A nanobody against staphylococcal VraC

The nanobody covers a surface of Staphylococcus protein VraC where helices meet strands and loops, and where charged side chains lie beside a hydrophobic patch and exposed backbone.

Target sequence: MERYLKDGHEVREVIFNDKEVDIYNQLFGDELTNTVPPLMCAKLWPEFTLFQEFTENEILLKETEVTQIQPLSVNEYYLAHMYIVGCKKVRQYMKYIVKLEINKNKYKCISITQTFLECI

Starting nanobody: EVQLVESGGGVVQPGGSLRLSCAASGFTGSFDTMYWYRQAAGIERELIASIGLGGNAYYVDSVKGRFTISRDNSENTMYLQMNSLRAEDTGLYYCAAMVWDLFGVLKKYWGQGTLVTVSS

Here is the predicted structure of the unmutated complex.
Amino acid sequence: MERYLKDGHEVREVIFNDKEVDIYNQLFGDELTNTVPPLMCAKLWPEFTLFQEFTENEILLKETEVTQIQPLSVNEYYLAHMYIVGCKKVRQYMKYIVKLEINKNKYKCISITQTFLECI
Amino acid sequence: EVQLVESGGGVVQPGGSLRLSCAASGFTGSFDTMYWYRQAAGIERELIASIGLGGNAYYVDSVKGRFTISRDNSENTMYLQMNSLRAEDTGLYYCAAMVWDLFGVLKKYWGQGTLVTVSS
């Protein structure tokens, strides 16, 4: 039986409305803005069907790397690309390295790479 | 503790409509992403729709235009309006939700399912 260890790619059109961004900023005590906080993009992971392949058990976020090239504006459509960069068993865990790229047209705006551990 | 309970399933004729609800108990915050899954007999459970905290909805192609997902964060309730139902929509419909806790652990909760039967 083949495991779900293969790299994958999923693309979704996304929008961050000003109400969603306002709620996020209020939770962290930040001022309201018309730009999307870079780390808020990580809330997109659960919306990807590819991400759900490794959420049967609890997962723990271990590492985050964020690069912002261009700010994201509220109420604008972007393309969100999810890539599974790596997947391997480490002792009693599955380790997933996933990358999220948020693009406008062909320009990269934000890149997030996160490492998750799933207890198996 | 945290429980998700679906309701609104039943028997309906092709072309008919149903409205499913998913109510959460034992949880005082808001989920990051909520989901509807469907499982037909002999098939693995499949995602059909999701909705983020700010209302960013996603649908698989087979239900796009016929189903509408929505959520009421103040009551921790999610809905699925199903119109123009077809025989292939028959199955067990599950609610699910995900939220990140303060320690970076992704918590996932499942409902028990509500049966939808589309037949004459």
């Amino acid at each position: 039986m083949e495991r779900y260890l293969k790299d994958g790619h999923e693309v979704r059109e996304v929008i961050f409305n000003d109400k969603e961004v306002d709620i996020y900023n209020q939770l962290f005590g930040d001022e309201l803005t018309n730009t999307v906080p870079p780390l808020m993009c990580a809330k997109l992971w659960p919306e990807f069907t590819l991400f759900q392949e490794f959420t049967e058990n609890e997962i723990l976020l271990k590492e985050t790397e964020v690069t912002q090239i261009q700010p994201l504006s509220v109420n604008e459509y972007y393309l969100a690309h999810m890539y599974i960069v790596g997947c391997k068993k480490v002792r009693q865990y599955m380790k997933y390295i996933v990358k999220l790229e948020i693009n406008k047209n062909k320009y990269k705006c934000i890149s997030i790479t996160q490492t998750f551990l799933e207890c198996i | 503790e945290v429980q998700l309970v679906e309701s609104g399933g039943g028997v309906v004729q092709p072309g008919g409509s149903l409205r499913l609800s998913c109510a959460a108990s034992g949880f005082t915050g808001s989920f990051d992403t909520m989901y509807w899954y469907r499982q037909a007999a002999g098939i693995e459970r499949e995602l059909i729709a999701s909705i983020g905290l700010g209302g960013n909805a996603y649908y698989v192609d087979s239900v796009k235009g016929r189903f509408t997902i929505s959520r009421d964060n103040s009551e921790n309730t999610m809905y699925l309006q199903m119109n123009s139902l077809r025989a292939e929509d028959t199955g067990l419909y599950y609610c699910a939700a995900m939220v990140w806790d303060l320690f970076g652990v992704l918590k996932k909760y499942w409902g028990q399912g509500t049966l939808v039967t589309v037949s004459s």

Numbering runs sequentially along each chain, without an antibody scheme. At the start, the binder's CDR1 meets the target's helical Lys43, Pro46 and Gln52, CDR2 reaches Arg12, Asn17 and Glu47, and CDR3 lies along Glu58 to Leu61. All structures and outcomes here are computed from models of the interface, not measured. Each variant is built on the working design, the best so far, and compared with it.

Variant 1. What does M98F/W100I do in CDR3? Prediction: the modelled interface deteriorates. Binder Met98 lies against target Pro46 and Thr55, and Trp100 against target Ile59 and Phe116. The variant cannot be placed reliably, so disturbed hydrophobic packing is only a plausible explanation.

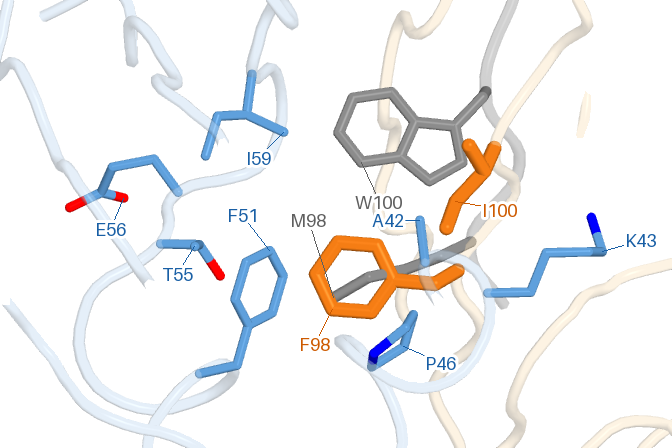
W100I and M98F near target Pro46, Thr55 and Ile59, with old side chains gray, new ones orange and target residues blue. Each close-up shows one of several predicted models, with close polar atoms joined by dashes; the text counts only contacts that most of the models share.

Variant 2. How does N56W/L106Y fare? Prediction: binding is expected to weaken greatly. Binder Asn56 hydrogen-bonds to target Glu47, while Leu106 nestles against target Phe51, Thr55 and Ile59. No dependable arrangement emerges, and either aromatic replacement may be too bulky.

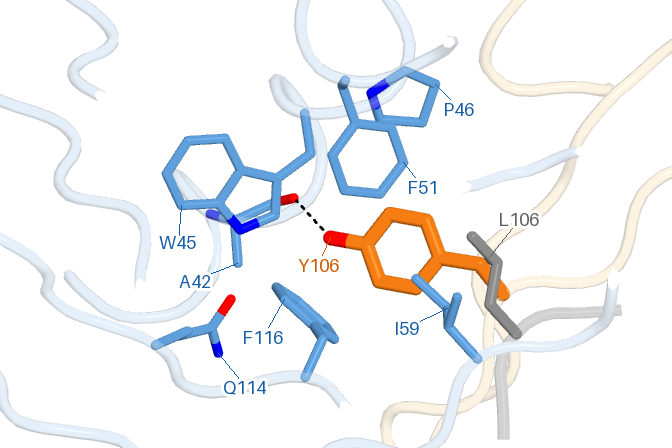
L106Y beside target Trp45, Phe51 and Ile59.

Variant 3. What follows from Y35P/N56D/M98F? Prediction: the modelled interface deteriorates sharply, leaving the binding geometry uncertain. Proline cannot reproduce the hydrogen bond from binder Tyr35 to the target's Pro46 backbone, and Asp56 may repel target Glu47. Phe98 also replaces a flexible side chain with a rigid ring.

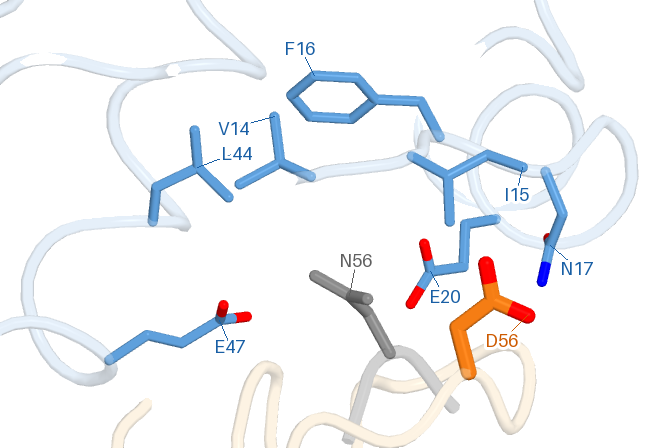
N56D near target Val14, Ile15 and Glu47.

Variant 4. What is the effect of G54S/K107R? Prediction: the modelled interface improves. In CDR2, Gly54 offers target Asn17 a backbone hydrogen bond, whereas Ser54 rests against target Phe16 and Asn17 and bonds to the latter's backbone. Arg107 keeps the CDR3 salt bridge to target Glu58, and framework Asn73 gains a hydrogen bond to target Glu20. Fuller contact with the target loop may explain the gain, though neither mutation is isolated. Both enter the working design.

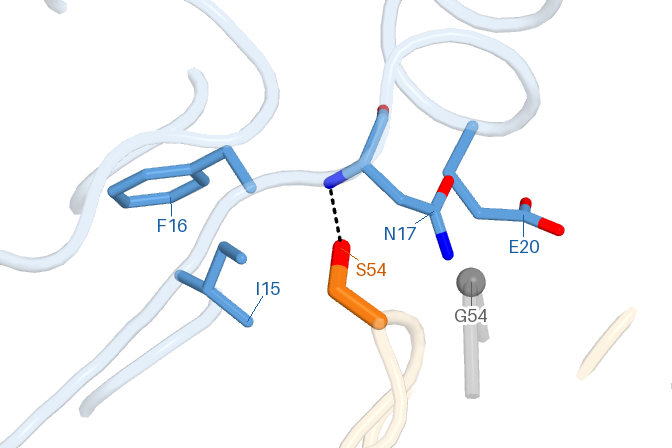
G54S beside target Phe16, Asn17 and Glu20.

Variant 5. What happens with L53K/Y58M in CDR2? Prediction: the pair is expected to weaken binding substantially. Binder Leu53 contacts target Glu20 and Lys43, and Tyr58 contacts target Arg12 and Thr49. The new contacts are unresolved, but repulsion from Lys43 or loss of the aromatic ring could contribute.

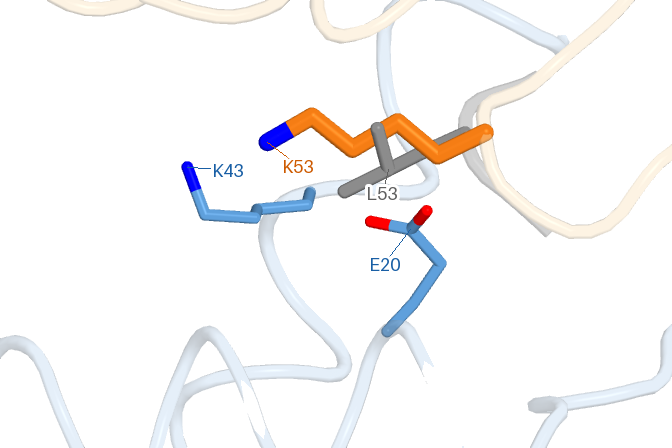
L53K with target Glu20 and Lys43.

Variant 6. How does L53E/S54G/Y58R compare? Prediction: the modelled interface deteriorates severely, with no trustworthy placement. Binder Glu53 would sit near target Glu20, and Arg58 near target Arg12, suggesting repulsion between like charges. The serine that meets the target loop is also removed.

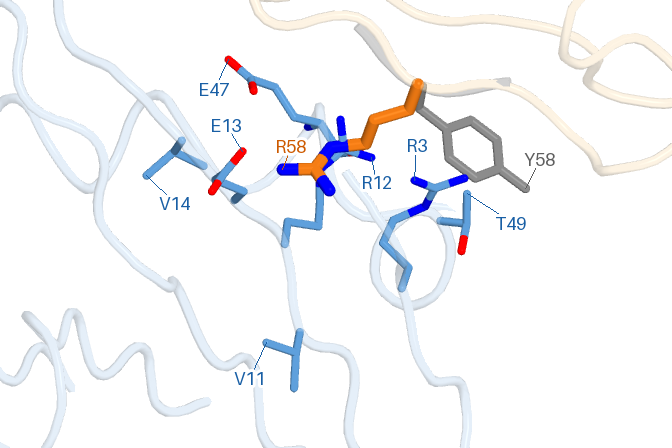
Y58R, laid onto the earlier design's pose, near target Arg12 and Thr49.

Variant 7. What does G52A/S54G/Y59D do in CDR2? Prediction: computed binding weakens greatly. Binder Gly52 only grazes target Glu47, and Tyr59 has no consistent target partner. Without a reliable model, the contacts explain little beyond the removal of the Ser54 side chain.

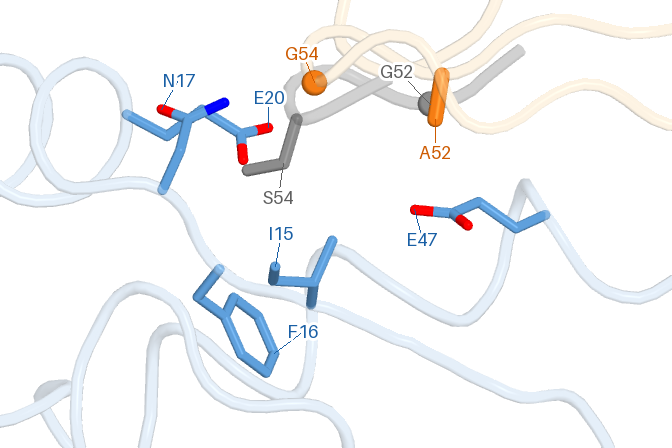
S54G and G52A near target Phe16, Asn17 and Glu47.

Variant 8. Where does G52Y/V105T lead? Prediction: the modelled interface deteriorates markedly, and the binder's position is unclear. Tyrosine may not fit where Gly52 approaches target Glu47, as may also be true of alanine. Threonine, meanwhile, adds polarity where binder Val105 leans on target Glu58.

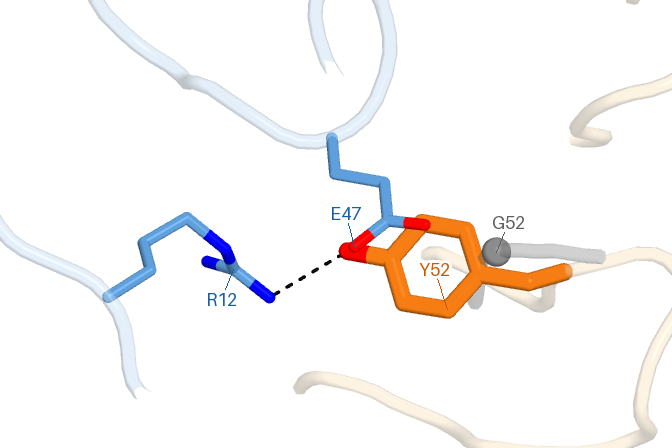
G52Y with target Arg12 and Glu47.

Variant 9. What comes of D32E/Y35L in CDR1? Prediction: binding is expected to weaken. Glu32 preserves the salt bridge to target Lys43. Leu35 still touches target Gln52 but lacks the hydroxyl to bond with the Pro46 backbone, a likely cost. Binder Thr33 also loses contact with target Glu47, although Lys108 gains a hydrogen bond to target Gln52.

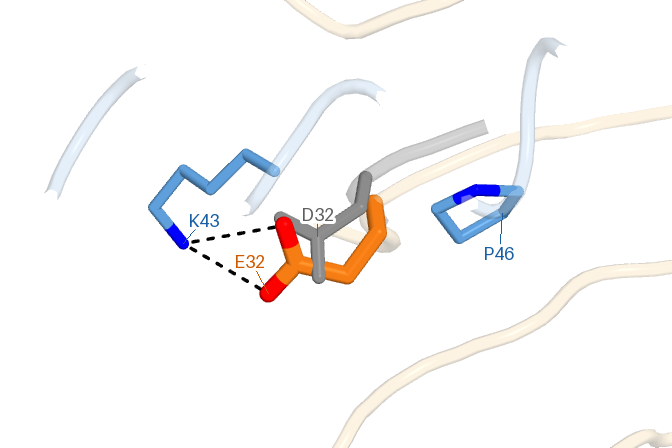
D32E beside target Lys43 and Pro46.

Variant 10. How does N56M/M98S affect the complex? Prediction: the modelled interface deteriorates greatly. Binder Asn56 now touches target Val14 and hydrogen-bonds to Glu47 and the Ile15 backbone, which methionine's side chain cannot mimic. Ser98 offers less surface to target Pro46. With no settled structure, their shares remain unknown.

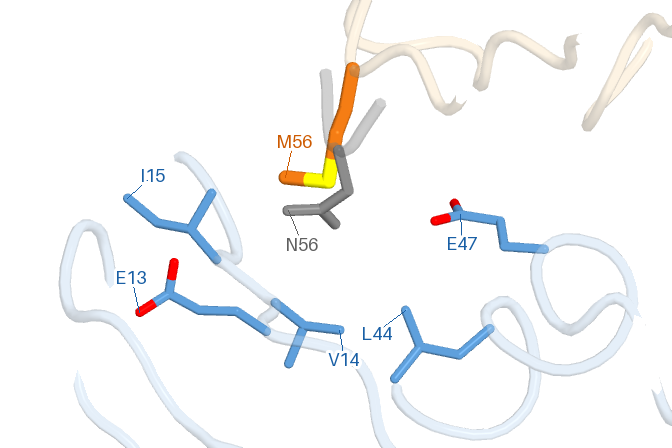
N56M near target Val14, Ile15 and Glu47.

Variant 11. What about N56R/Y59G? Prediction: much weaker binding is expected. Arg56 keeps the contacts with target Val14 and Ile15 and forms a salt bridge to Glu47, while position 59 still has no steady partner. Despite gains in CDR3, binder Thr33, Leu53 and Ser54 lose their packing against target Glu47, Glu20 and Phe16, respectively. The long arginine or the flexible glycine may unsettle CDR2.

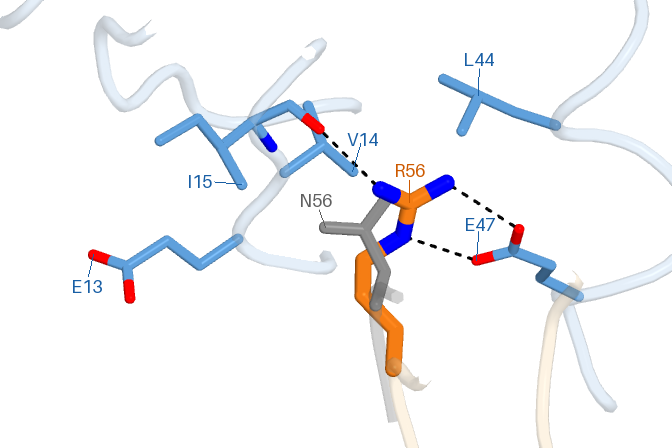
N56R beside target Val14, Ile15 and Glu47.

Variant 12. What does T33V/A57T change? Prediction: binding is expected to strengthen. Val33 in CDR1 covers target Pro46 and Glu47 as threonine does, and its nonpolar surface may better suit the proline ring. In CDR2, Thr57 turns a glancing contact with target Arg12 into a hydrogen bond from its own backbone, though binder Tyr58 loses touch with that arginine. Both mutations are carried forward.

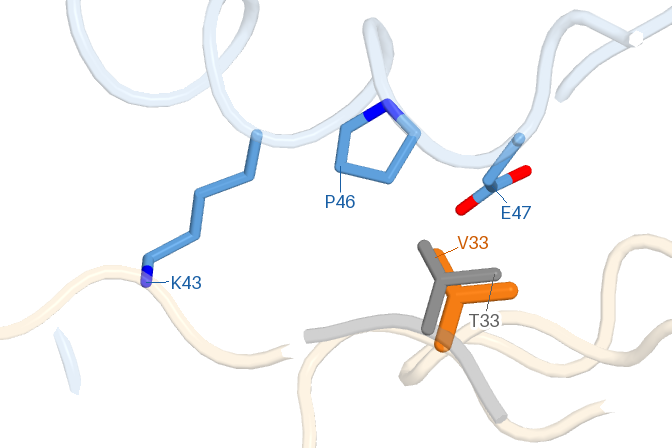
T33V with target Lys43, Pro46 and Glu47.

Variant 13. How does M98A/L102P/F103I play out in CDR3? Prediction: the modelled interface improves. Ala98 gives up contact with target Pro46 and Thr55, position 102 remains without a stable partner, and Ile103 just brushes target Leu60. Binder Trp100 gains packing against target Trp45, while Tyr35 loses a hydrogen bond to target Gln52. The benefit may be indirect, through loop shape. All three mutations join the working design.

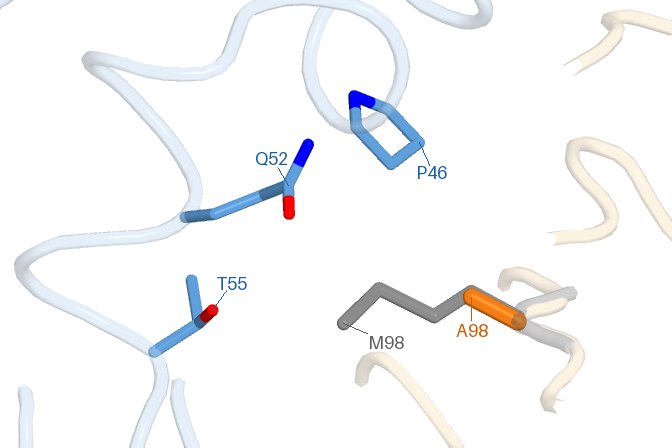
M98A near target Pro46, Gln52 and Thr55.

Variant 14. What results from L53I/G104N? Prediction: the modelled interface deteriorates. Ile53 still meets target Glu20, but Asn104 loses glycine's backbone hydrogen bond with target Leu61. Binder Val105 and Arg107 both release target Glu58, and Asn73 releases target Glu20. These losses appear to outweigh gains elsewhere.

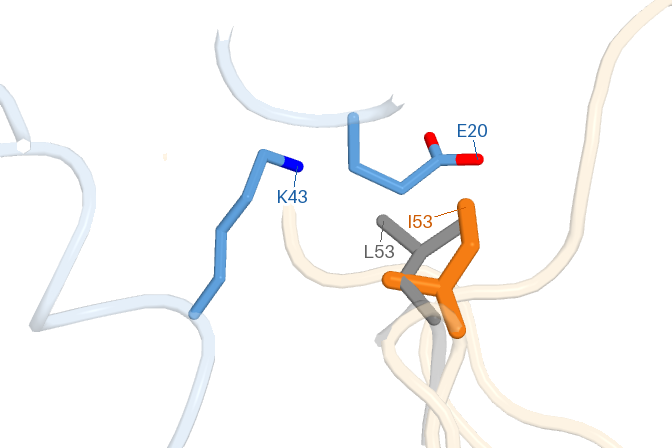
L53I beside target Glu20 and Lys43.

Variant 15. How does V33A/L53Y/G104N fare? Prediction: computed binding weakens sharply. Ala33 loses target Glu47, and Tyr53 reaches target Lys43 as well as Glu20, while neighbouring Ser54 loses target Phe16 and Asn17. Here Asn104 retains the backbone bond to target Leu61, so asparagine need not break it. A displaced CDR2 is a possible cause.

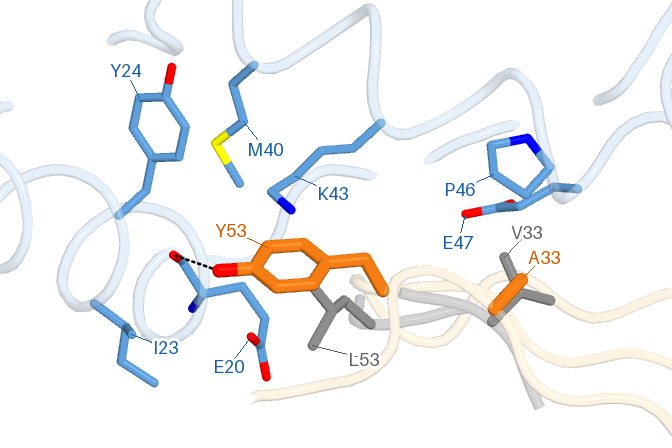
L53Y and V33A near target Glu20, Lys43, Pro46 and Glu47.

Variant 16. What is the effect of N56R/V105I? Prediction: the modelled interface deteriorates substantially. Ile105 preserves the contact with target Glu58, and Arg56 adds salt bridges to target Glu20 and Glu47. Yet binder Leu53 loses target Glu20, and Ser54 loses target Phe16 and its bond to the Asn17 backbone. The resemblance to variant 11 suggests that arginine disrupts its neighbours.

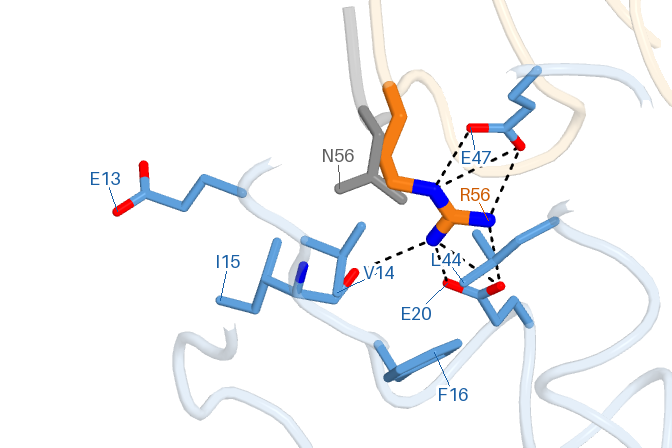
N56R with target Val14, Glu20 and Glu47.

The best design is variant 13, which carries T33V/G54S/A57T/M98A/L102P/F103I/K107R. Its interface is modelled with confidence, and it is predicted to bind far better than the starting nanobody.

Final sequence: EVQLVESGGGVVQPGGSLRLSCAASGFTGSFDVMYWYRQAAGIERELIASIGLSGNTYYVDSVKGRFTISRDNSENTMYLQMNSLRAEDTGLYYCAAAVWDPIGVLRKYWGQGTLVTVSS

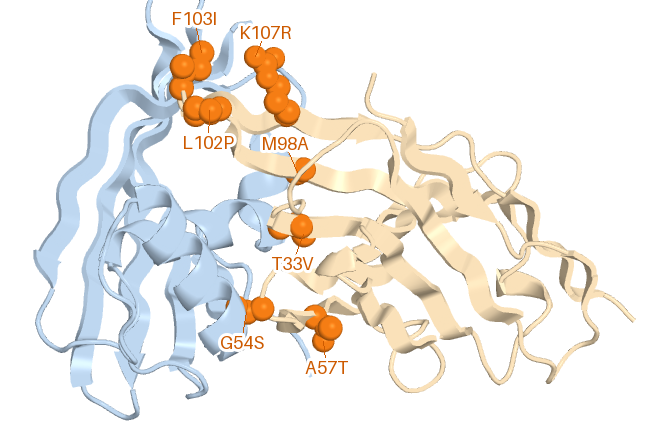
The whole final complex, with the target pale blue, the binder pale orange and side chains that differ from the start as orange spheres.

What does VraC want from a binder? In CDR3, the predictions favor hydrophobic Trp100 and Leu106 against the target patch around Pro46 and Ile59, backbone pairing from Gly104 to target Leu61, and a positive residue at 107 for target Glu58. In CDR1, they favor an acid at 32 for target Lys43, compact Val33 over target Pro46, and Tyr35 bonding to that proline's backbone. Framework Tyr37 and Asn73 add hydrogen bonds to target Gln52 and Glu20. In CDR2, they favor small polar residues, Ser54, Asn56 and Thr57, along the target stretch from Arg12 to Asn17, supported by Leu53 and Tyr58.

Because every variant combines mutations, these preferences are inferences. The predictions argue against enlarging binder Gly52 or Asn56, placing charges at 53 or 58, and replacing Tyr35. Above all, they favor keeping CDR2's close fit over adding salt bridges at its expense.